# Varying an antibody against an Agrobacterium DUF2195 protein

A phenylalanine sits among the aliphatic side chains on the strands of a DUF2195 domain-containing protein from Agrobacterium. Together with a nearby loop, that patch formed the modelled site for an antibody Fv. Every structure and every effect on binding described here was computed, and none was measured.

Target: MSRCRLGQMLFLLTLGSSSPSFAQTANSGSRNIQAAIMLDEVAAPVLGTAMCRVNEECDVISNAEPRIKLSITLNQQDGELGTMVIECSADCSFVSGRSRVSLQNQRSFEIFDGAERGEIKLVLKPRRKIGDVFLIVR

Starting antibody: VH: QVQLVQSGAEVKKPGASVKVSCKAFGYISSLLVIHWVRQAPGQGLEWVGWILADFGLTRYAQKFQGRVTMTRDTSISTAYMELSRLRSDDTAVYYCARLGNSGSGNLDSWGQGTMVTVSS VL: DIQMTQSPSSVSASVGDRVTIACQASQYINTYLNWYQQRPGKAPQLLIYAASSLHSGVPSRFSGSGSGTDFTLTINSLQPEDFATYYCQQSYSKPTTFGGGTKLEIK

Folding the sequences together gives this model.
């Protein structure tokens, strides 16, 4: 019989409310962020997790090989959860062509090779999709 | 430490389907990716596919595309693999295994295995 | 698909011996090579990840080396409990693939 129980996970979730004594304020200063980066040519997802403070940049994924860094700066402003930045050994970008994206209600993001530099577009050749980012903010 | 417990052995006739469960226990600090790997009697390990449980995203080995479906129930921390149109060469032990956080694609926790026997 | 070739397919050795098992990838895989031990009737267990990193709880008599296409698993001072089949696995390029296994028999 496994010593690991479903009740331990459920207990952790129900008991994990770190501020229930006075208010549900567990999210006021930090959030747990869990992410996966799925590269189309790589067999395994790259996973990461971090406890991120509001208004501070935190590294959720910092992987050496393949070299990928995923950083998030949370905020609690209306209409915006925060911003996310991706860095690859070769340049990479989100659908906008930039390596930065706003975290509103979106939980999945396509990644492309190359990034736009400045305002002049080199648009004659479409950027190739290289993967996806998936994240959960708790 | 994450522990994986699988459903019991199954005996099926050709043409039927089987659905194997894999329940995760313990502290899970990252997104859960469950691989399915099978082993025919006396043979090596064969990758079937994986599921990113939190999102329900799947990838299947081409050999199984169209016959395998991987699902999950996040409320009970359980992943499932269903294999349809069974034939005798599907007889194997089916393992679930968790993707580790190292970035190397290692499978750091394995279920005990589920024997699926397909016989006429 | 990247084919993983293990050699030898089986080996007999005595307690206390040093055993080396080879794994060759058909294409470059950097260090994305993992090793598993499977004792008879049991699930595989992770031994080594990323070519050379020892998984938690694995005895120090196990070691791994290599990069690119050629990898080795070495067992120093073989013990009776090391009787098992050993598999390599690449996770560099999709789909992930396993070697055919090396059965280690204790004389």
């Amino acid at each position: 019989m496994s010593r690991c129980r479903l009740g331990q996970m459920l207990f952790l979730l129900t008991l994990g409310s770190s501020s229930p004594s006075f208010a549900q304020t567990a999210n006021s200063g930090s959030r747990n962020i869990q992410a996966a980066i799925m590269l189309d040519e790589v067999a395994a997802p790259v996973l990461g997790t971090a406890m991120c403070r509001v208004n501070e940049e935190c590294d959720v994924i910092s992987n050496a090989e393949p070299r990928i860094k995923l950083s998030i700066t949370l905020n609690q402003q209306d209409g915006e959860l925060g911003t996310m930045v991706i860095e690859c050994s070769a340049d990479c970008s989100f659908v906008s062509g930039r390596s930065r994206v706003s975290l509103q209600n979106q939980r999945s993001f396509e990644i492309f090779d190359g990034a736009e530099r400045g305002e002049i577009k080199l648009v004659l050749k479409p950027r190739r999709k290289i993967g996806d980012v998936f994240l959960i903010v708790r | 430490q994450v522990q994986l417990v699988q459903s019991g052995a199954e005996v099926k006739k050709p043409g039927a389907s089987v659905k194997v469960s894999c329940k995760a226990f313990g502290y899970i600090s990252s997104l859960l990716v469950i691989h399915w790997v099978r082993q025919a009697p006396g043979q090596g390990l064969e990758w079937v596919g994986w599921i990113l449980a939190d999102f329900g995203l799947t990838r299947y080995a081409q050999k199984f595309q169209g016959r395998v479906t991987m699902t999950r129930d996040t409320s009970i921390s359980t992943a499932y693999m269903e294999l349809s149109r069974l034939r005798s060469d599907d007889t194997a032990v089916y393992y679930c295994a968790r993707l580790g956080n190292s970035g190397s694609g290692n499978l750091d926790s394995w279920g005990q295995g589920t024997m699926v026997t397909v016989s006429s | 698909d990247i084919q993983m070739t293990q050699s030898p397919s089986s080996v007999s050795a005595s307690v206390g011996d040093r055993v080396t098992i080879a794994c060759q990838a058909s294409q470059y895989i950097n260090t994305y090579l993992n090793w598993y031990q499977q004792r008879p009737g049991k699930a595989p267990q992770l031994l080594i990840y990323a070519a050379s990193s020892l998984h938690s709880g694995v005895p120090s008599r196990f070691s791994g080396s290599g990069s690119g296409t050629d990898f080795t698993l070495t067992i120093n001072s073989l013990q009776p409990e090391d009787f098992a089949t050993y598999y390599c696995q690449q996770s560099y390029s999709k789909p992930t693939t396993f070697g055919g296994g090396t059965k280690l028999e204790i004389k």

Residues are numbered sequentially along each chain, not by an antibody scheme. In the starting model, the heavy chain covered the target's strands around F134, while the light chain met the target's loops at D40, A43 and E65. Each variant was compared with the reference, meaning the best design up to that point.

## 1. Light-chain S91Y

Light-chain S91, in CDR-L3, only grazed target V42, A43 and A44. The tyrosine variant was predicted to bind about as well, and was not kept. Y91 formed a hydrogen bond with target A43, but this joined the two backbones and made no direct use of the new ring.

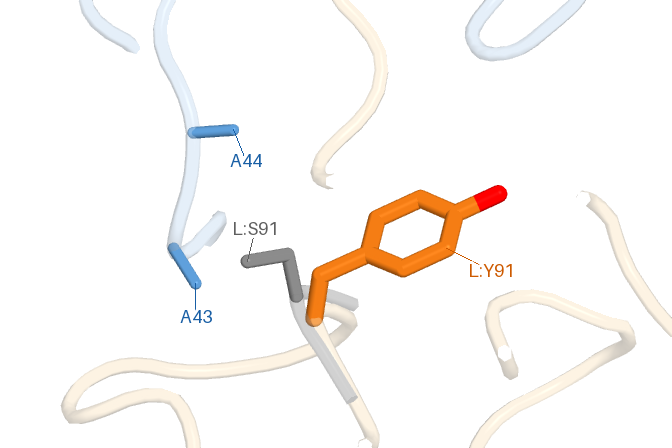
Light-chain S91Y, with the old side chain in gray, the new one in orange, and target A43 and A44 in blue. The close-ups each come from a single predicted structure, whose polar contacts are dashed; only those that persist from model to model count as bonds in the text.

## 2. Light-chain S91D

The same lightly engaged serine became aspartate. Predicted binding showed no real change from the reference, which stayed in place. D91 remained marginal, but the pose shifted. Heavy-chain R59 bonded to the backbone of target L39 and V42, and heavy-chain F55 reached target A36. Lost packing on target L47 and P66 may have offset those gains.

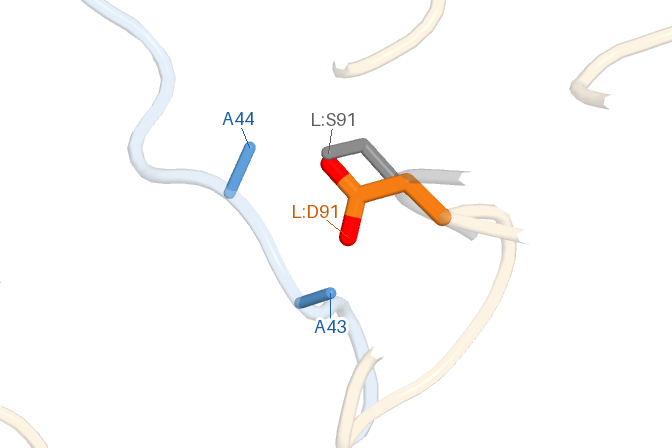
Light-chain S91D beside target A43 and A44.

## 3. Heavy-chain G100N

Heavy-chain G100, in CDR-H3, brushed target L47. In the model, asparagine left the antibody no better or worse at binding, so glycine stayed. N100 found no steady partner on the target, which suggests that its amide had little to work with here.

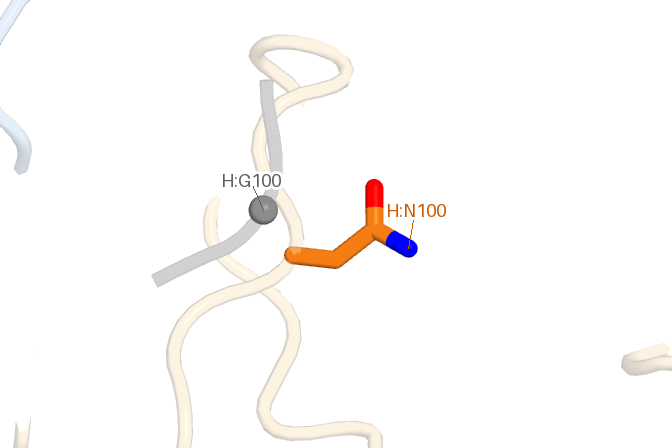
Heavy-chain G100N, with no target residue close enough to be drawn.

## 4. Heavy-chain L31E

Heavy-chain L31, in CDR-H1, lay against target Q34, A35, A36 and I136. Swapping in glutamate gave a stronger predicted binder, which became the reference.

The pose shifted, and E31 rested on target L47 instead. Heavy-chain D54 gained a hydrogen bond to target Q34 and heavy-chain F55 reached target A36, although heavy-chain V33 and light-chain Y32 and K94 each lost some packing. A charged side chain is costly to bury, so glutamate may have favored a pose that left the leucine's old patch to CDR-H2.

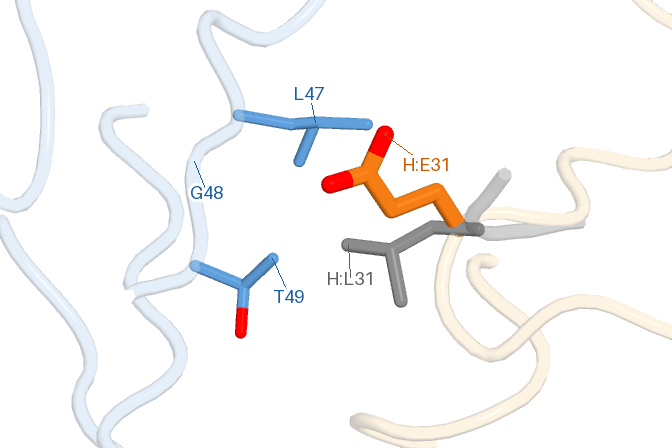
Heavy-chain L31E near target L47, G48 and T49, with the old binder laid onto the new pose.

## 5. Light-chain Y32F

Light-chain Y32, in CDR-L1, leaned on target E65. Removing its hydroxyl with Y32F appeared to improve modelled binding, and the mutation joined heavy-chain L31E in the reference.

F32 kept the contact with target E65. At target A43, a backbone hydrogen bond from light-chain Y92 was regained while one from heavy-chain W50 disappeared. The tyrosine had made no hydrogen bond to the target in the preceding reference, so the plain ring may have supplied the same packing without an unpaired polar group.

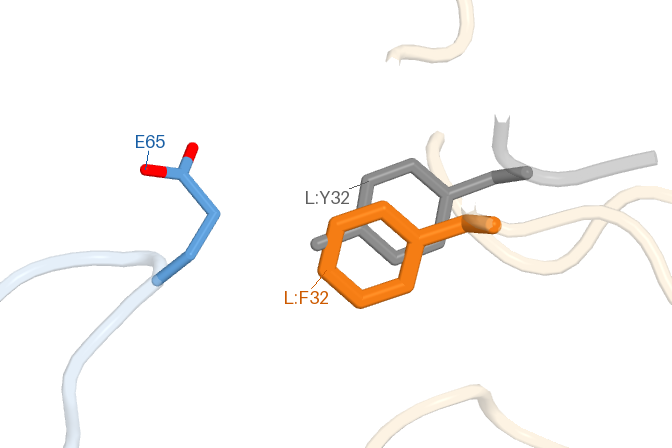
Light-chain Y32F beside target E65.

## 6. Heavy-chain L99A

Heavy-chain L99, in CDR-H3, by now only skimmed target P45. Trimming it to alanine was predicted to be inconsequential, and leucine was retained. A99 had no steady target contact. Heavy-chain W50 regained its bond to target A43, while heavy-chain L52 came off target P45. The leucine probably contributed little in this pose.

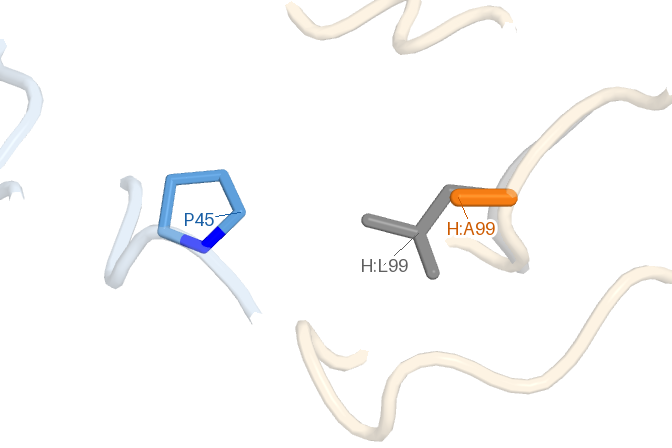
Heavy-chain L99A beside target P45.

## 7. Light-chain T96I

Light-chain T96, in CDR-L3, made glancing contact with target A43. With isoleucine, computed binding stayed level with the reference, and the mutation was set aside. I96 sat more firmly against that alanine, whose backbone again bonded to heavy-chain W50. Isoleucine is branched like threonine and seemed to fit, but an alanine offers little surface to bury.

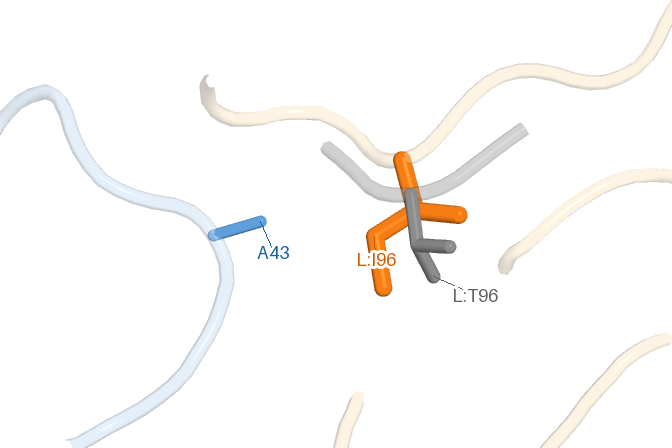
Light-chain T96I beside target A43.

## 8. Light-chain S93A

Light-chain S93, also in CDR-L3, lay just within reach of target E41 and A43. In the model, alanine left binding much the same, so serine remained. A93 brushed those residues and target V42, and the bond from heavy-chain W50 to target A43 returned. The serine hydroxyl was apparently dispensable.

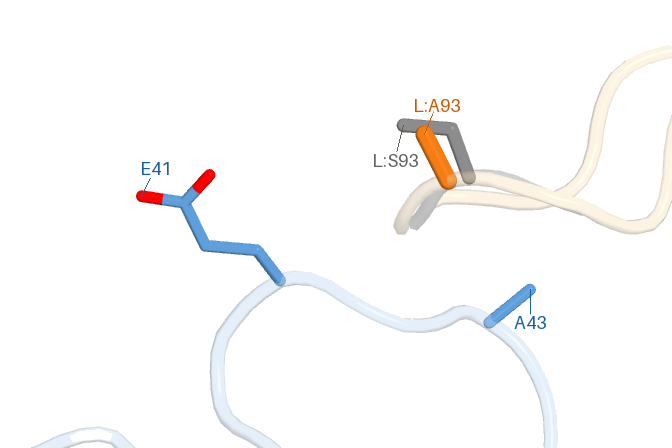
Light-chain S93A near target E41 and A43.

## 9. Heavy-chain D54G

Heavy-chain D54, in CDR-H2, formed a hydrogen bond with target Q34. Swapping in glycine made a weaker predicted binder, and aspartate was kept.

G54 merely grazed target I136. Heavy-chain E31, which also bonded to target Q34 in the reference, lost that bond and touched target G48, while heavy-chain L52 left target P45. Depriving the glutamine of both acidic partners was the likeliest cause, though glycine's flexibility may also have loosened the loop.

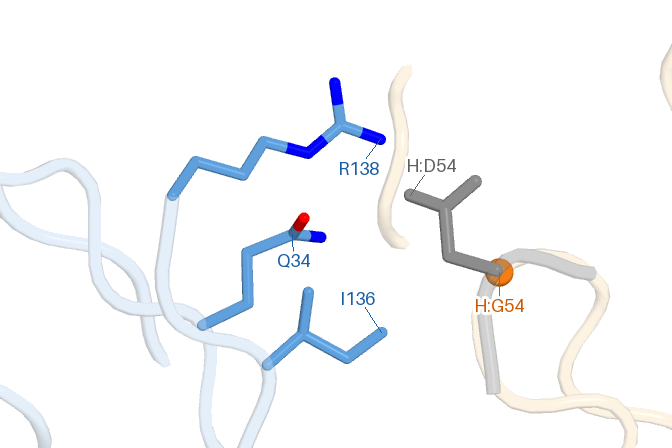
Heavy-chain D54G with target Q34, I136 and R138.

## 10. Light-chain N30L

Light-chain N30, in CDR-L1, had only a faint contact with target E65 at this stage. Leucine appeared to have no effect on predicted binding and was not adopted. L30 settled against the glutamate, but a hydrocarbon cannot pair with a carboxylate, which may be why closer contact brought no benefit.

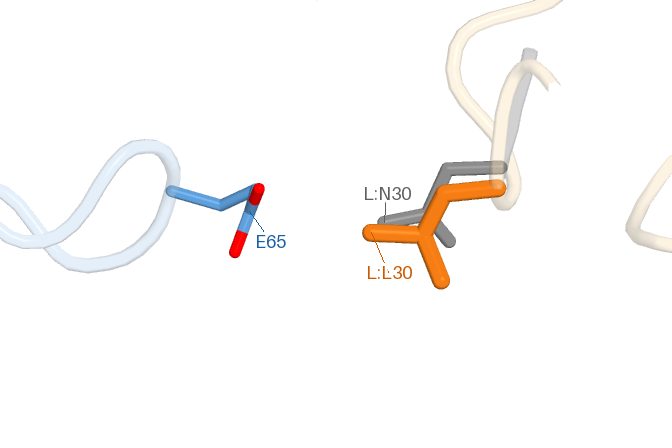
Light-chain N30L beside target E65.

## 11. Light-chain S91D

This mutation was tried again, now on the reference carrying heavy-chain L31E and light-chain Y32F, where S91 skimmed target A43 and A44. The predicted effect was negligible, and the reference stood. D91 only just reached target A43. As with the earlier substitutions here, the side chain seemed too peripheral to matter.

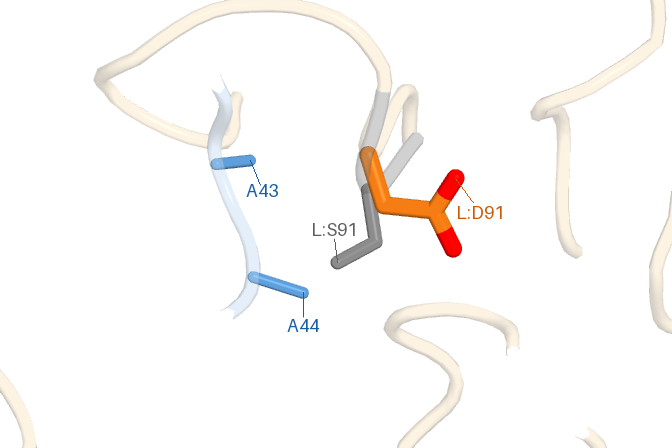
Light-chain S91D near target A43 and A44.

## 12. Heavy-chain W50S

Heavy-chain W50, in CDR-H2, rested its large ring on target M38 and P45. The serine variant was a predicted improvement on the reference and replaced it.

S50 itself made no steady target contact. The pose shifted, however, bringing heavy-chain L52 onto target M38 and giving heavy-chain R59 a hydrogen bond to the backbone of target A43. The tryptophan may have been holding its neighbors away from the target, at a cost greater than its own contacts were worth.

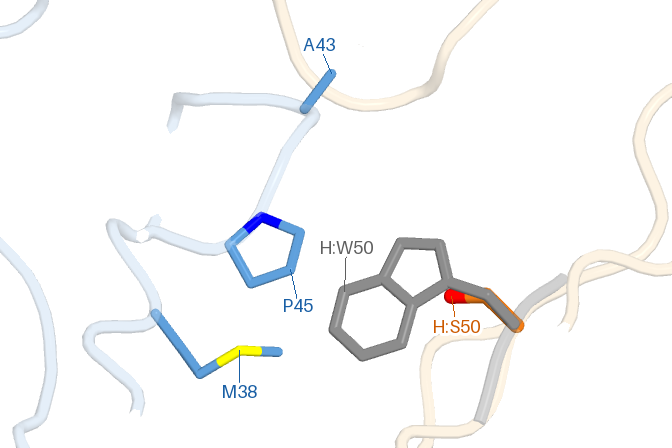
Heavy-chain W50S with target M38, A43 and P45.

## 13. Heavy-chain L57I

Heavy-chain L57, in CDR-H2, sat against target F134. In the model, isoleucine left binding neither better nor worse, so leucine stayed. I57 met the same aromatic ring, suggesting that this hydrophobic contact tolerated either branching pattern.

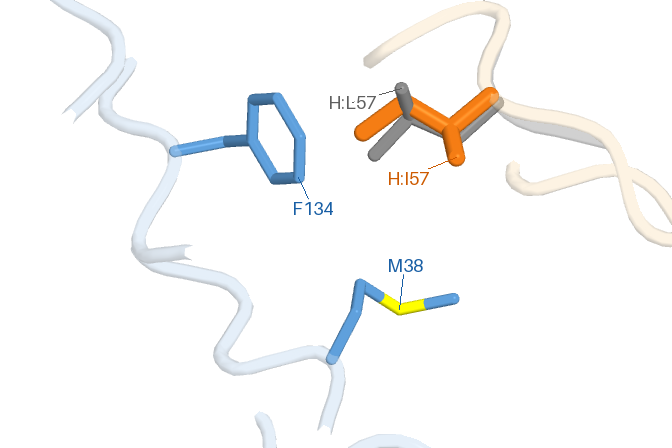
Heavy-chain L57I near target M38 and F134.

## 14. Light-chain T96W

Light-chain T96 still made only light contact with target A43. Swapping in tryptophan produced a far weaker predicted binder, and the mutation was dropped.

W96 pressed against target A43 and A44, and light-chain K94 also gained packing on target A43, but light-chain Y92 lost its backbone hydrogen bond to that residue. Since isoleucine had been tolerated in an earlier reference, bulk was a likelier problem than hydrophobicity. The indole may have wedged the two backbones apart.

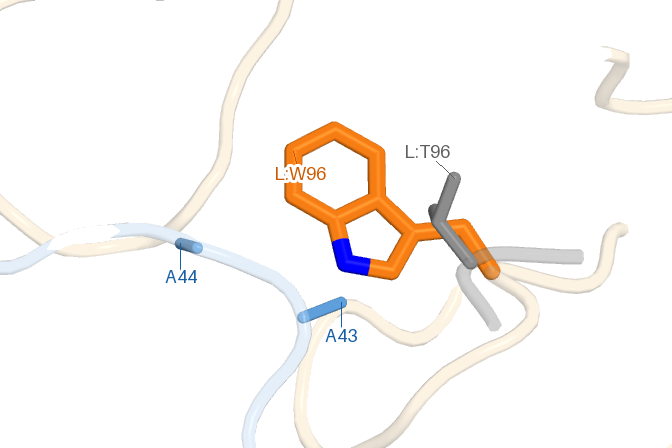
Light-chain T96W beside target A43 and A44.

## 15. Heavy-chain E31M

Heavy-chain E31 formed a hydrogen bond with target Q34 and lay against target L47. Methionine appeared to impair modelled binding, so glutamate remained.

The pose shifted, and M31 spread across target Q34, A35, A36, F134, L135 and I136, without the hydrogen bond. This resembled the placement of the original leucine, and it was the same surface that heavy-chain F55 covered in the reference. Both hydrophobic residues may have drawn CDR-H1 onto a patch better left to CDR-H2.

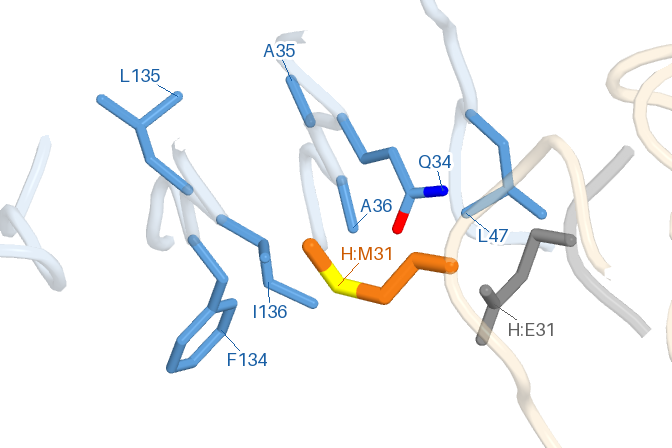
Heavy-chain E31M with target Q34, A35, A36, L47, F134, L135 and I136.

## The final design

The best design was variant 12, combining heavy-chain L31E/W50S with light-chain Y32F. Its predicted binding was far better than that of the starting antibody, and its interface was modelled with confidence.

Final antibody: VH: QVQLVQSGAEVKKPGASVKVSCKAFGYISSELVIHWVRQAPGQGLEWVGSILADFGLTRYAQKFQGRVTMTRDTSISTAYMELSRLRSDDTAVYYCARLGNSGSGNLDSWGQGTMVTVSS VL: DIQMTQSPSSVSASVGDRVTIACQASQYINTFLNWYQQRPGKAPQLLIYAASSLHSGVPSRFSGSGSGTDFTLTINSLQPEDFATYYCQQSYSKPTTFGGGTKLEIK

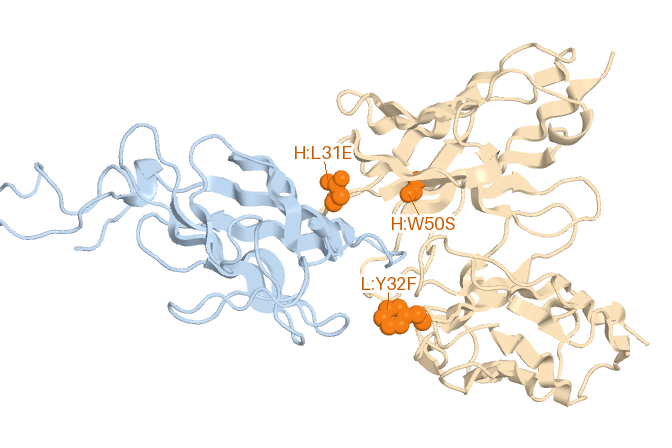
The final complex, with the target in pale blue, the antibody in pale orange, and side chains that differ from the start as orange spheres.

## What this target wants

On the target's strands, the predictions favored hydrophobic cover from the heavy chain. Its aromatic F55 spanned target Q34 to A36 and F134 to I136, and either leucine or isoleucine at position 57 served against target F134. Heavy-chain L52 covered target M38 and P45. Beside this patch, the acidic heavy-chain residues E31 and D54 were the preferred partners for target Q34.

Along the target's loop, the models favored hydrogen bonds to the backbone. Heavy-chain R59 bonded to target L39, V42 and A43, light-chain Y92 to target A43, and light-chain K94 to target E41. A small serine at heavy-chain position 50 seemed to leave room for this arrangement. Against target E65, phenylalanine was preferred to tyrosine at light-chain position 32.

The predictions argued against tryptophan at heavy-chain 50 or light-chain 96, leucine or methionine at heavy-chain 31, and glycine at heavy-chain 54. They were indifferent to the mutations tried at light-chain 30, 91 and 93 and heavy-chain 99 and 100. Overall, they favored keeping the hydrogen bonds to target Q34 and the loop backbone over adding packing at their expense.